# Editing an antibody Fv against a plasmid stabilization protein

Target, a plasmid stabilization protein from Methanomicrobiales (possibly a single domain of it): MTYSIGFSKAGDRDISKLPADVTIRIIKALEKILDDPFVHIQKMKGDHAPPQYKIRVGEYRVILILDKSDNTLLVDGAGHRSTIYKRYGKG

Starting Fv, heavy and light variable domains: VH: EVQLVESGAEVKKPGASVKVSCKASGYTFLTYAIHWVRQAPGQRLEWMGWILPALDTTKYSQKFQDRVTITRDTSASTAYMELSSLRSEDTAIYYCARILEAHIRLSGGPGRSTLAYWGQGTLVTVSS VL: QSALTQPASVSGSPGQSITISCTGTSSDVGNLKYVSWFQQHPGKAPKLMLYDVSKRPSGVSSRFSGSKSGNTASLTISGLQAEDEADYYCSSDTRNGEVVFGGGTKLTVL

Predicted starting complex, target first:
């Protein structure tokens, strides 16, 4: 109810490289988690600061960071599962 | 370079409708809300609504909600604002504007509407 | 009955500093957490001068600064120049997700 989705510079760049239909599927998936993001997202393994979360959209993965100060889930990365984890480690 | 290019000036009679276009370029159209803001001659800026293109979700000002429809065509990277049942007081310049940073929110939720990039405006004149 | 109130006009001489206020008059605009300021010259689209109360977009002179106290946001223009003569608008989001603008302030440089 109170959360929104923001995009880091890296996340925005990643989204701009995706096909439009993939981007729309990702955005729709993100909208669905806005009501209760902690029920629907998975905290990524490891002791990251800040904590990182992920969602799966077909063969694509979206990496999220929680910004509690603005009630914002920040998209920090998005891409095909075969390549996205190079920046984040295994999810 | 982010650009918003609006359609040309229009002259309408009372009771007609007008549809103004706003073609976006230089960025990812889908993830940035487009707002519509109008300004009657010598008057303040007046917010009309926004659309988030990826979701086709809209929010309308309570003042305009019965007469305004905001739409988009994602393949053309273009947003549209249609105002129906025109009156002489609808004579104004109509602007589209894009928010500073990509952002997705629920239609009724609080927002952060930093209107950073503006079209040049479309003059709509309503006269009998 | 504007939710954001601005003075109708202000004036100053070249080199002076001036301040334009923007006061929230209803609970709908809350504490003005995300106030933006726009400059508009005649016949031109508005230009974003400040956002989030005090942040400047790239390309905006440091002569423009912003602050907030309580329900009042302020735009200060230092080293006033002739080209600063314009209309200035504040804006804020409302609690129900709308956007409101202040009534505008005409700045005259004498």
């Amino acid at each position: 109810m109170t959360y929104s989705i923001g995009f880091s510079k890296a996340g925005d760049r990643d989204i701009s490289k995706l096909p439009a239909d993939v981007t729309i599927r990702i955005i729709k998936a993100l909208e669905k988690i806005l009501d209760d993001p902690f029920v629907h997202i998975q905290k990524m393994k490891g002791d990251h600061a800040p904590p990182q979360y992920k969602i799966r959209v077909g063969e694509y993965r979206v990496i999220l960071i929680l910004d509690k100060s603005d009630n914002t889930l920040l998209v920090d990365g998005a891409g095909h599962r075969s390549t996205i984890y190079k920046r984040y480690g295994k999810g | 370079e982010v650009q918003l290019v609006e359609s040309g000036a229009e002259v309408k009679k009372p009771g007609a409708s007008v549809k103004v276009s706003c073609k976006a370029s230089g960025y990812t159209f889908l993830t940035y809300a487009i707002h519509w803001v109008r300004q009657a001659p010598g008057q303040r800026l007046e917010w009309m609504g926004w659309i988030l293109p990826a979701l086709d979700t809209t929010k309308y000002s309570q003042k305009f909600q019965d007469r305004v429809t905001i739409t988009r065509d994602t393949s053309a990277s273009t947003a549209y604002m249609e105002l129906s049942s025109l009156r002489s007081e609808d004579t104004a310049i109509y602007y589209c504007a894009r928010i500073l940073e990509a952002h997705i929110r629920l239609s009724g939720g609080p927002g952060r509407s930093t209107l950073a990039y503006w079209g040049q405006g479309t003059l709509v004149t309503v006269s009998s | 009955q504007s939710a954001l109130t601005q003075p109708a006009s202000v004036s100053g001489s070249p080199g002076q500093s001036i301040t334009i206020s923007c006061t929230g008059t209803s609970s709908d605009v809350g504490n003005l957490k995300y106030v933006s300021w726009f400059q508009q010259h005649p016949g031109k689209a508005p230009k974003l001068m400040l956002y989030d109360v005090s942040k400047r977009p790239s390309g905006v002179s440091s002569r423009f600064s912003g602050s907030k106290s309580g329900n009042t946001a302020s735009l200060t223009i230092s080293g006033l120049q002739a080209e600063d003569e314009a209309d200035y608008y504040c804006s804020s989001d409302t609690r129900n997700g709308e956007v409101v603008f202040g009534g505008g302030t005409k700045l005259t440089v004498l």

The site combines the target's N-terminal segment, T2 to F7, with helical residues running from D12 to L34. In the starting design, heavy CDR-H1 and CDR-H2 lie against the helices, while CDR-H3 runs alongside the strand at I5. Light CDR-L1 and heavy R112 meet target D70, off to one side.

All structures here are models, and every effect on binding is predicted from them, not measured. Binder residues are labelled heavy or light and numbered sequentially along each chain, without an antibody numbering scheme. The parent is the best design at the time of each trial.

## Trial 1: heavy I104N

Heavy I104, in CDR-H3, makes a backbone-to-backbone hydrogen bond with target I5 and rests its side chain on target I5, F7 and I27. With asparagine here, the design ranks lower than the parent.

The new residue only grazes target S4 and I5, the backbone bond is gone, and the pose shifts. Heavy L106 moves from target L34 to I5 and I27. A polar amide is probably a poor substitute on this hydrophobic patch.

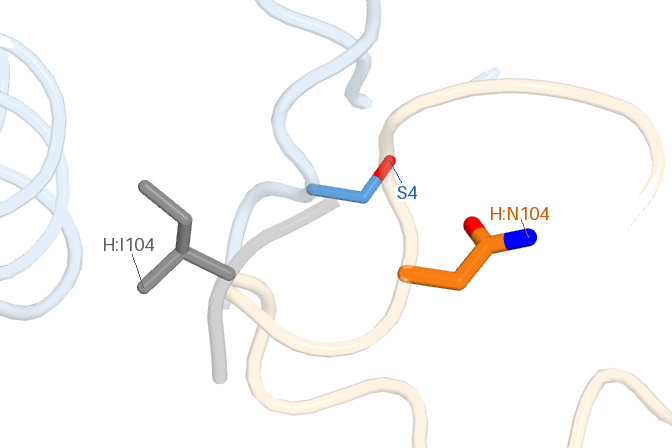
Heavy I104N near target S4, with the old binder overlaid on the new pose; in the close-ups, old side chains are gray, new ones orange and target residues blue. Throughout, dashed lines are the polar contacts of just the one model drawn; a bond that most other predictions lack is treated as absent in the text.

## Trial 2: heavy I104T

Threonine replaces the same isoleucine, the one against target I5, F7 and I27, and keeps its β-branch. The edit is computed to be strongly unfavorable.

Heavy T104 merely brushes target I5 and G6. The pose shifts again, losing the backbone pairing, heavy H103's hydrogen bond to target S4 and light K33's salt bridge to target D70. Branching alone seems insufficient without isoleucine's size and nonpolar surface.

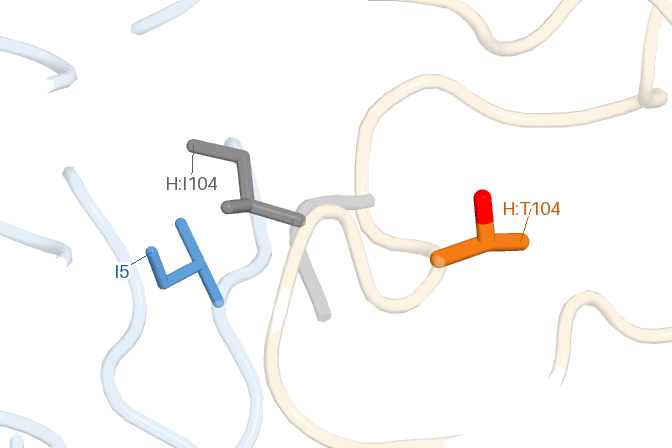
Heavy I104T beside target I5, with the old binder overlaid on the new pose.

## Trial 3: heavy Y32I + A102F + I104F

In the parent, heavy Y32 hydrogen-bonds to target D12, heavy A102 touches target F7, and heavy I104 covers the hydrophobic patch. The combination ranks far lower.

Heavy I32 has no stable partner, and heavy F102 still meets target F7. Heavy F104 touches only target I5, without the backbone bond. In the shifted pose, light D52 comes close to the like-charged target D70. The rings may be too bulky, but the loss cannot be assigned to any one edit.

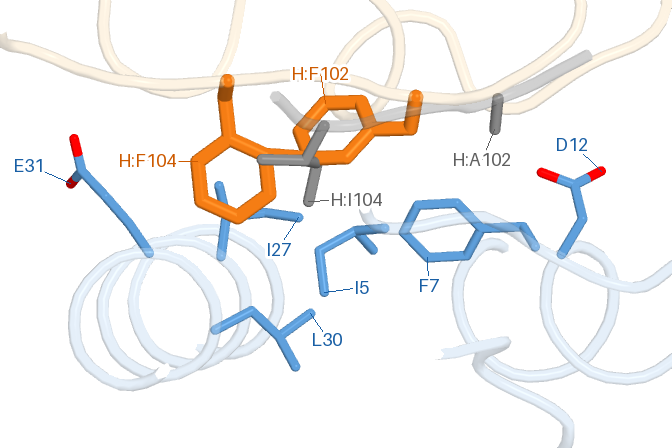
Heavy I104F and A102F with target I5, F7, D12, I27, L30 and E31.

## Trial 4: heavy R112Q

Heavy R112, in CDR-H3, forms a salt bridge with target D70. Changing it to glutamine is computed to be unfavorable.

The neutral side chain makes no lasting contact. Heavy Y32 and H103 gain packing on target D12 and I5 respectively, which apparently does not make up for the lost charge pair in this parent.

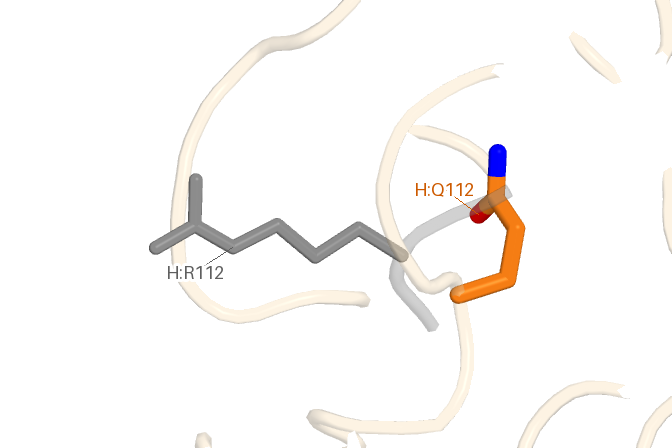
Heavy R112Q, with the old binder overlaid on the new pose and no target residue near enough to draw.

## Trial 5: heavy E101R

This edit reverses the charge of a CDR-H3 residue that has no regular contact with the target. The ranking is essentially unchanged, and the parent stays.

Heavy R101 just reaches target F7 and K9, and light K33 gains a hydrogen bond to the backbone of target S69. The position is probably too peripheral for its charge to matter much.

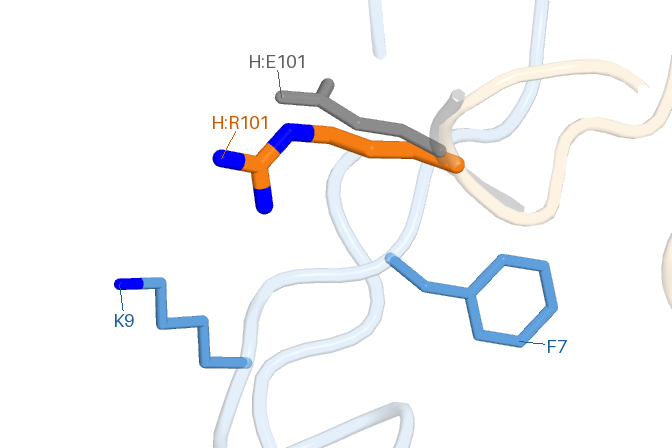
Heavy E101R with target F7 and K9.

## Trial 6: heavy A54W

Heavy A54, in CDR-H2, sets its methyl group against target I27. Tryptophan in its place ranks far below the parent.

The complex cannot be modelled with confidence, so there are no reliable new contacts to describe. A plausible explanation is that the indole has no room where the loop approaches the helix.

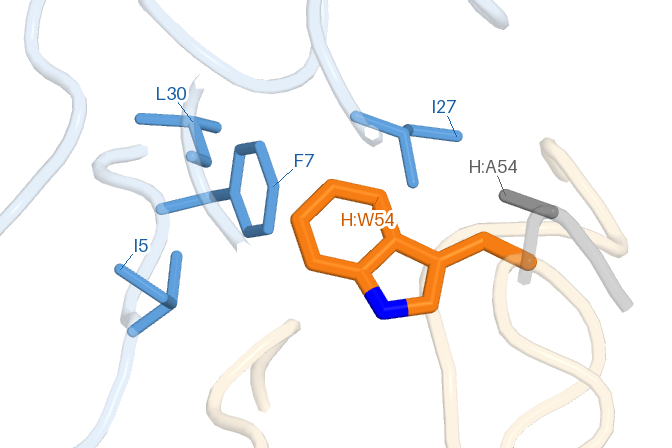
Heavy A54W with target I5, F7, I27 and L30.

## Trial 7: light Y34N

Light Y34, in CDR-L1, hydrogen-bonds to target D70. The asparagine variant ranks higher and becomes the parent.

Light N34 makes no persistent target contact, while heavy H103 gains a hydrogen bond to the backbone of target I5. Removing the ring may let CDR-H3 settle against the strand, though any such effect is indirect.

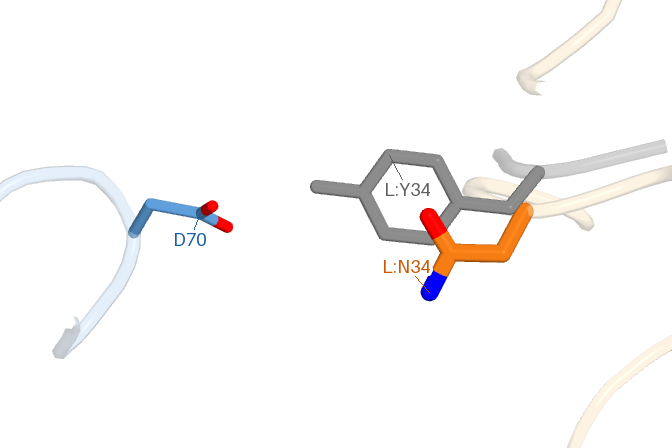
Light Y34N with target D70.

## Trial 8: heavy L30V + L55I + R105D

Heavy L30 lies across target A20, T23 and I24, and heavy L55 across target I27, K28 and E31. Heavy R105 skims target S4 and L34. Together, the edits are computed to be very unfavorable.

Heavy V30 retains only target T23, heavy I55 loses target E31, and heavy D105 has no steady partner. Heavy H103 also lets go of target S4. Reduced coverage of the helix is a likely contributor, but its share cannot be separated from that of the charge reversal.

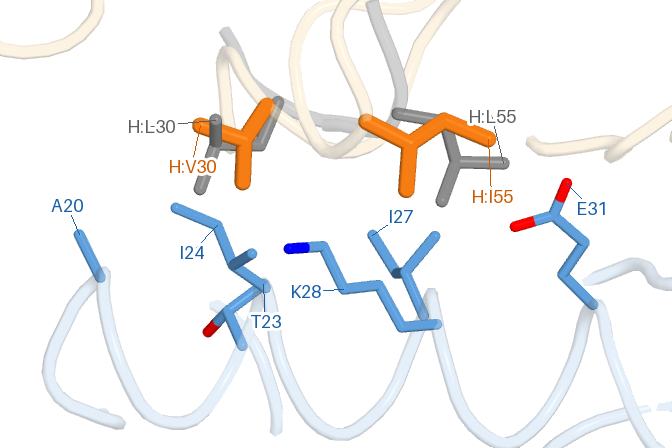
Heavy L55I and L30V with target A20, T23, I24, I27, K28 and E31.

## Trial 9: light P57A

Light P57, in CDR-L2, has no stable contact with the target. Alanine ranks about level with it and is not carried forward.

The new residue finds no partner either, as expected for a position away from the interface.

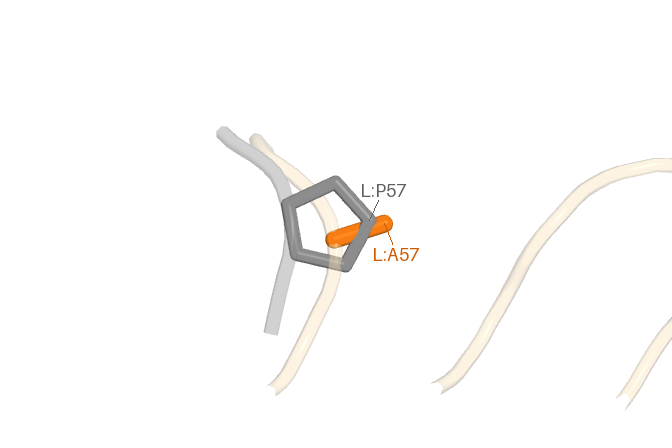
Light P57A, with no target residue near enough to draw.

## Trial 10: heavy T31I

Heavy T31, in CDR-H1, touches target I27 alone. Isoleucine is computed to be favorable, and this design becomes the parent.

Heavy I31 keeps that contact and extends to target F7, D12 and I15. Nearby, heavy T28 gains a hydrogen bond to target D12 and packs against target S16, although heavy H103 loses its bond to the target I5 backbone. The larger, nonpolar side chain probably fills the mostly hydrophobic space between strand and helices better.

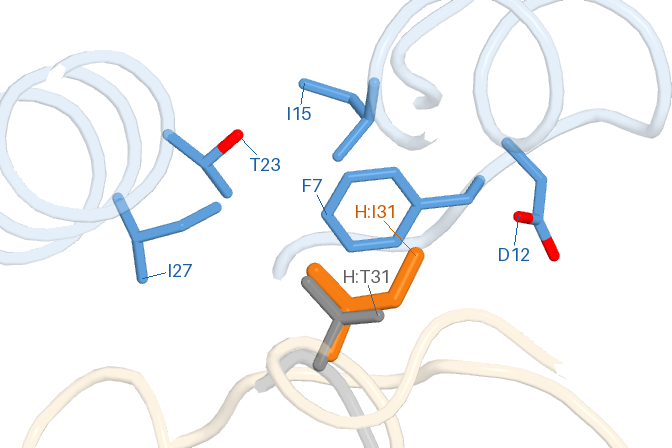
Heavy T31I with target F7, D12, I15, T23 and I27.

## Trial 11: heavy I99V + L106P + S107N

All of these edits are in CDR-H3. Heavy L106 rests on target L34, while heavy I99 and S107 make no sustained contact. The variant ranks higher, and the whole set passes into the new parent.

Heavy P106 meets target T2 as well as L34, and the backbones of heavy N107 and G108 hydrogen-bond to target E31. Heavy V99 remains out of contact. Heavy I31 loses target D12 and I15, and the heavy R112 salt bridge disappears. Proline may hold the loop in a shape that presents its backbone to the glutamate, but no variant isolates that effect.

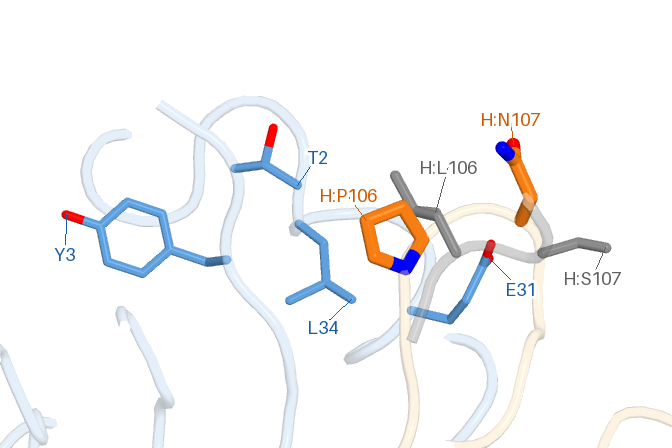
Heavy L106P and S107N with target T2, Y3, E31 and L34.

## Trial 12: heavy T28R

Heavy T28 hydrogen-bonds to target D12 and lies against target I15 and S16. Arginine here ranks much lower.

Despite its positive charge, heavy R28 does not pair with target D12, bonding instead to the backbone of target S16 and L18. The bonds from heavy N107 and G108 to target E31 are lost too. The long side chain seems to overshoot the aspartate that threonine reaches.

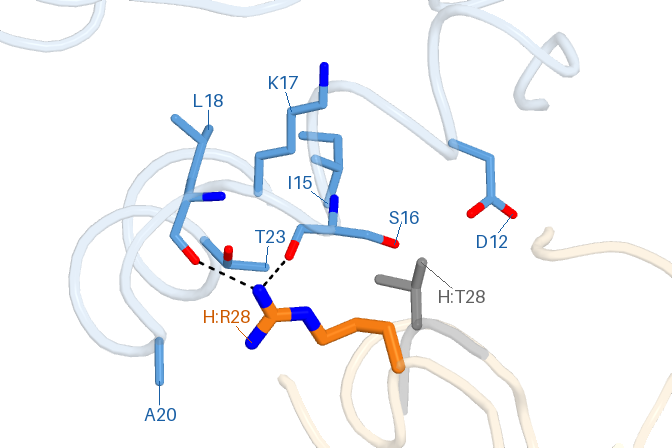
Heavy T28R with target D12, I15, S16, K17, L18, A20 and T23.

## Trial 13: heavy L55W

Heavy L55 spans target I27, K28 and E31. The change to tryptophan is computed to be strongly unfavorable.

Heavy W55 touches and hydrogen-bonds to target E31 but leaves I27 and K28. Heavy N107 loses its own bond to that glutamate, and heavy H103 its packing on the strand. The indole may compete with CDR-H3 for target E31 while fitting the helix less well than leucine.

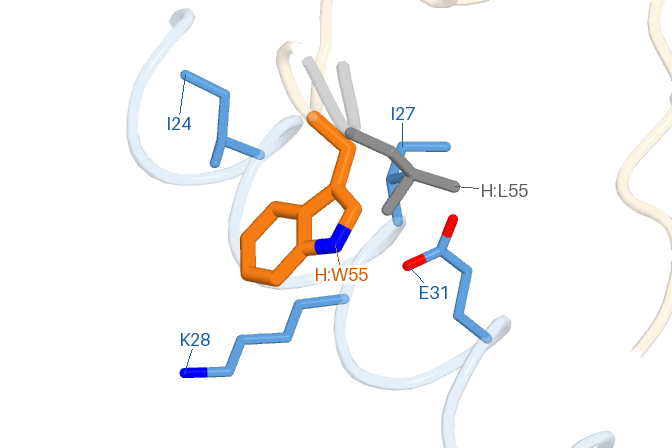
Heavy L55W with target I24, I27, K28 and E31.

## Trial 14: heavy T28Y

Tyrosine replaces the threonine that contacts target D12, I15 and S16. This design falls far below the parent in rank.

Heavy Y28 keeps target I15 and S16, but its hydrogen bond goes to target T23 instead of D12. Heavy L30 loses target I24, and a restored heavy R112 salt bridge does not rescue the design. As with arginine, a large side chain appears unable to take over threonine's short-range role.

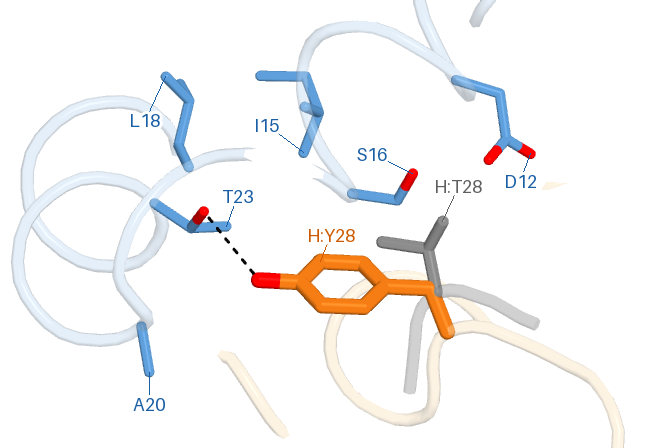
Heavy T28Y with target D12, I15, S16, L18, A20 and T23.

## Trial 15: heavy L30I

Heavy L30, which covers target A20, T23 and I24, is exchanged for its isomer. The edit is computed to be unfavorable.

Heavy I30 keeps target A20 and T23 but misses I24, as valine also did. Heavy I31 loses target I27, and heavy L55 loses target E31. Leucine branches farther from the backbone, which probably suits this stretch of helix better.

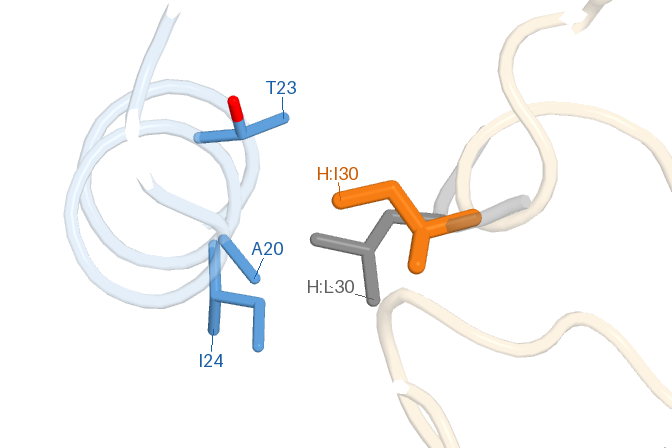
Heavy L30I with target A20, T23 and I24.

## Trial 16: heavy N107D

Heavy N107 hydrogen-bonds to target E31 through its backbone. Aspartate makes no appreciable difference to the ranking, so the parent is kept.

Heavy D107 only grazes target E31. Heavy P106 gains target S4, while some packing by heavy I31, H103 and I104 is lost. An acid beside a glutamate might be expected to cost something, and the contacts do not explain why it is tolerated.

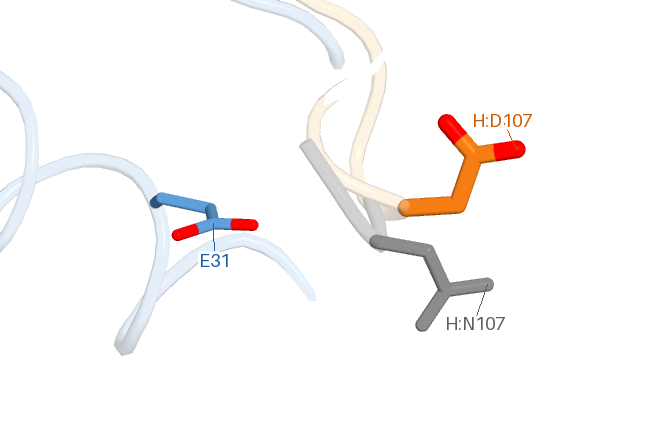
Heavy N107D with target E31.

## The resulting design

The best design comes from trial 11 and carries light Y34N and heavy T31I + I99V + L106P + S107N. It ranks far higher than the start, and its interface is predicted with confidence.

Final Fv: VH: EVQLVESGAEVKKPGASVKVSCKASGYTFLIYAIHWVRQAPGQRLEWMGWILPALDTTKYSQKFQDRVTITRDTSASTAYMELSSLRSEDTAIYYCARVLEAHIRPNGGPGRSTLAYWGQGTLVTVSS VL: QSALTQPASVSGSPGQSITISCTGTSSDVGNLKNVSWFQQHPGKAPKLMLYDVSKRPSGVSSRFSGSKSGNTASLTISGLQAEDEADYYCSSDTRNGEVVFGGGTKLTVL

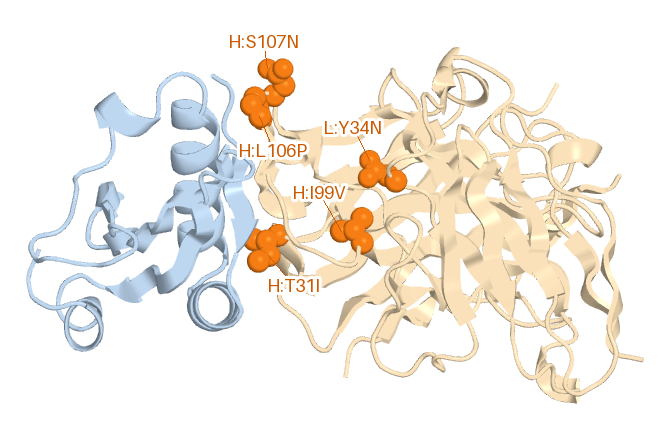
The whole final complex, with the target pale blue, the binder pale orange and side chains that differ from the start shown as orange spheres.

## What this target wants from a binder

The predictions favor a heavy-chain interface built on aliphatic side chains around target I5, F7 and I27. Isoleucine is preferred at heavy 104, where the backbone also pairs with target I5, and it improves on threonine at heavy 31. Along the helix, the models favor leucine at heavy 30 and 55 and the small alanine at heavy 54.

Polar contacts border this core. Heavy T28 and Y32 bond to target D12, and heavy H103 to target S4. The CDR-H3 tip containing P106 and N107 offers its backbone to target E31, although that tip is supported only as part of a combined edit. Target D70 looks secondary: removing heavy R112 is unfavorable early on, yet the final design has no steady contact there, and light 34 does better as asparagine than as tyrosine.

The predictions argue against polar residues at heavy 104, large side chains at heavy 28, tryptophan at heavy 54 or 55, and β-branching at heavy 30. A new hydrogen bond is not expected to help much if it displaces contacts that already fit.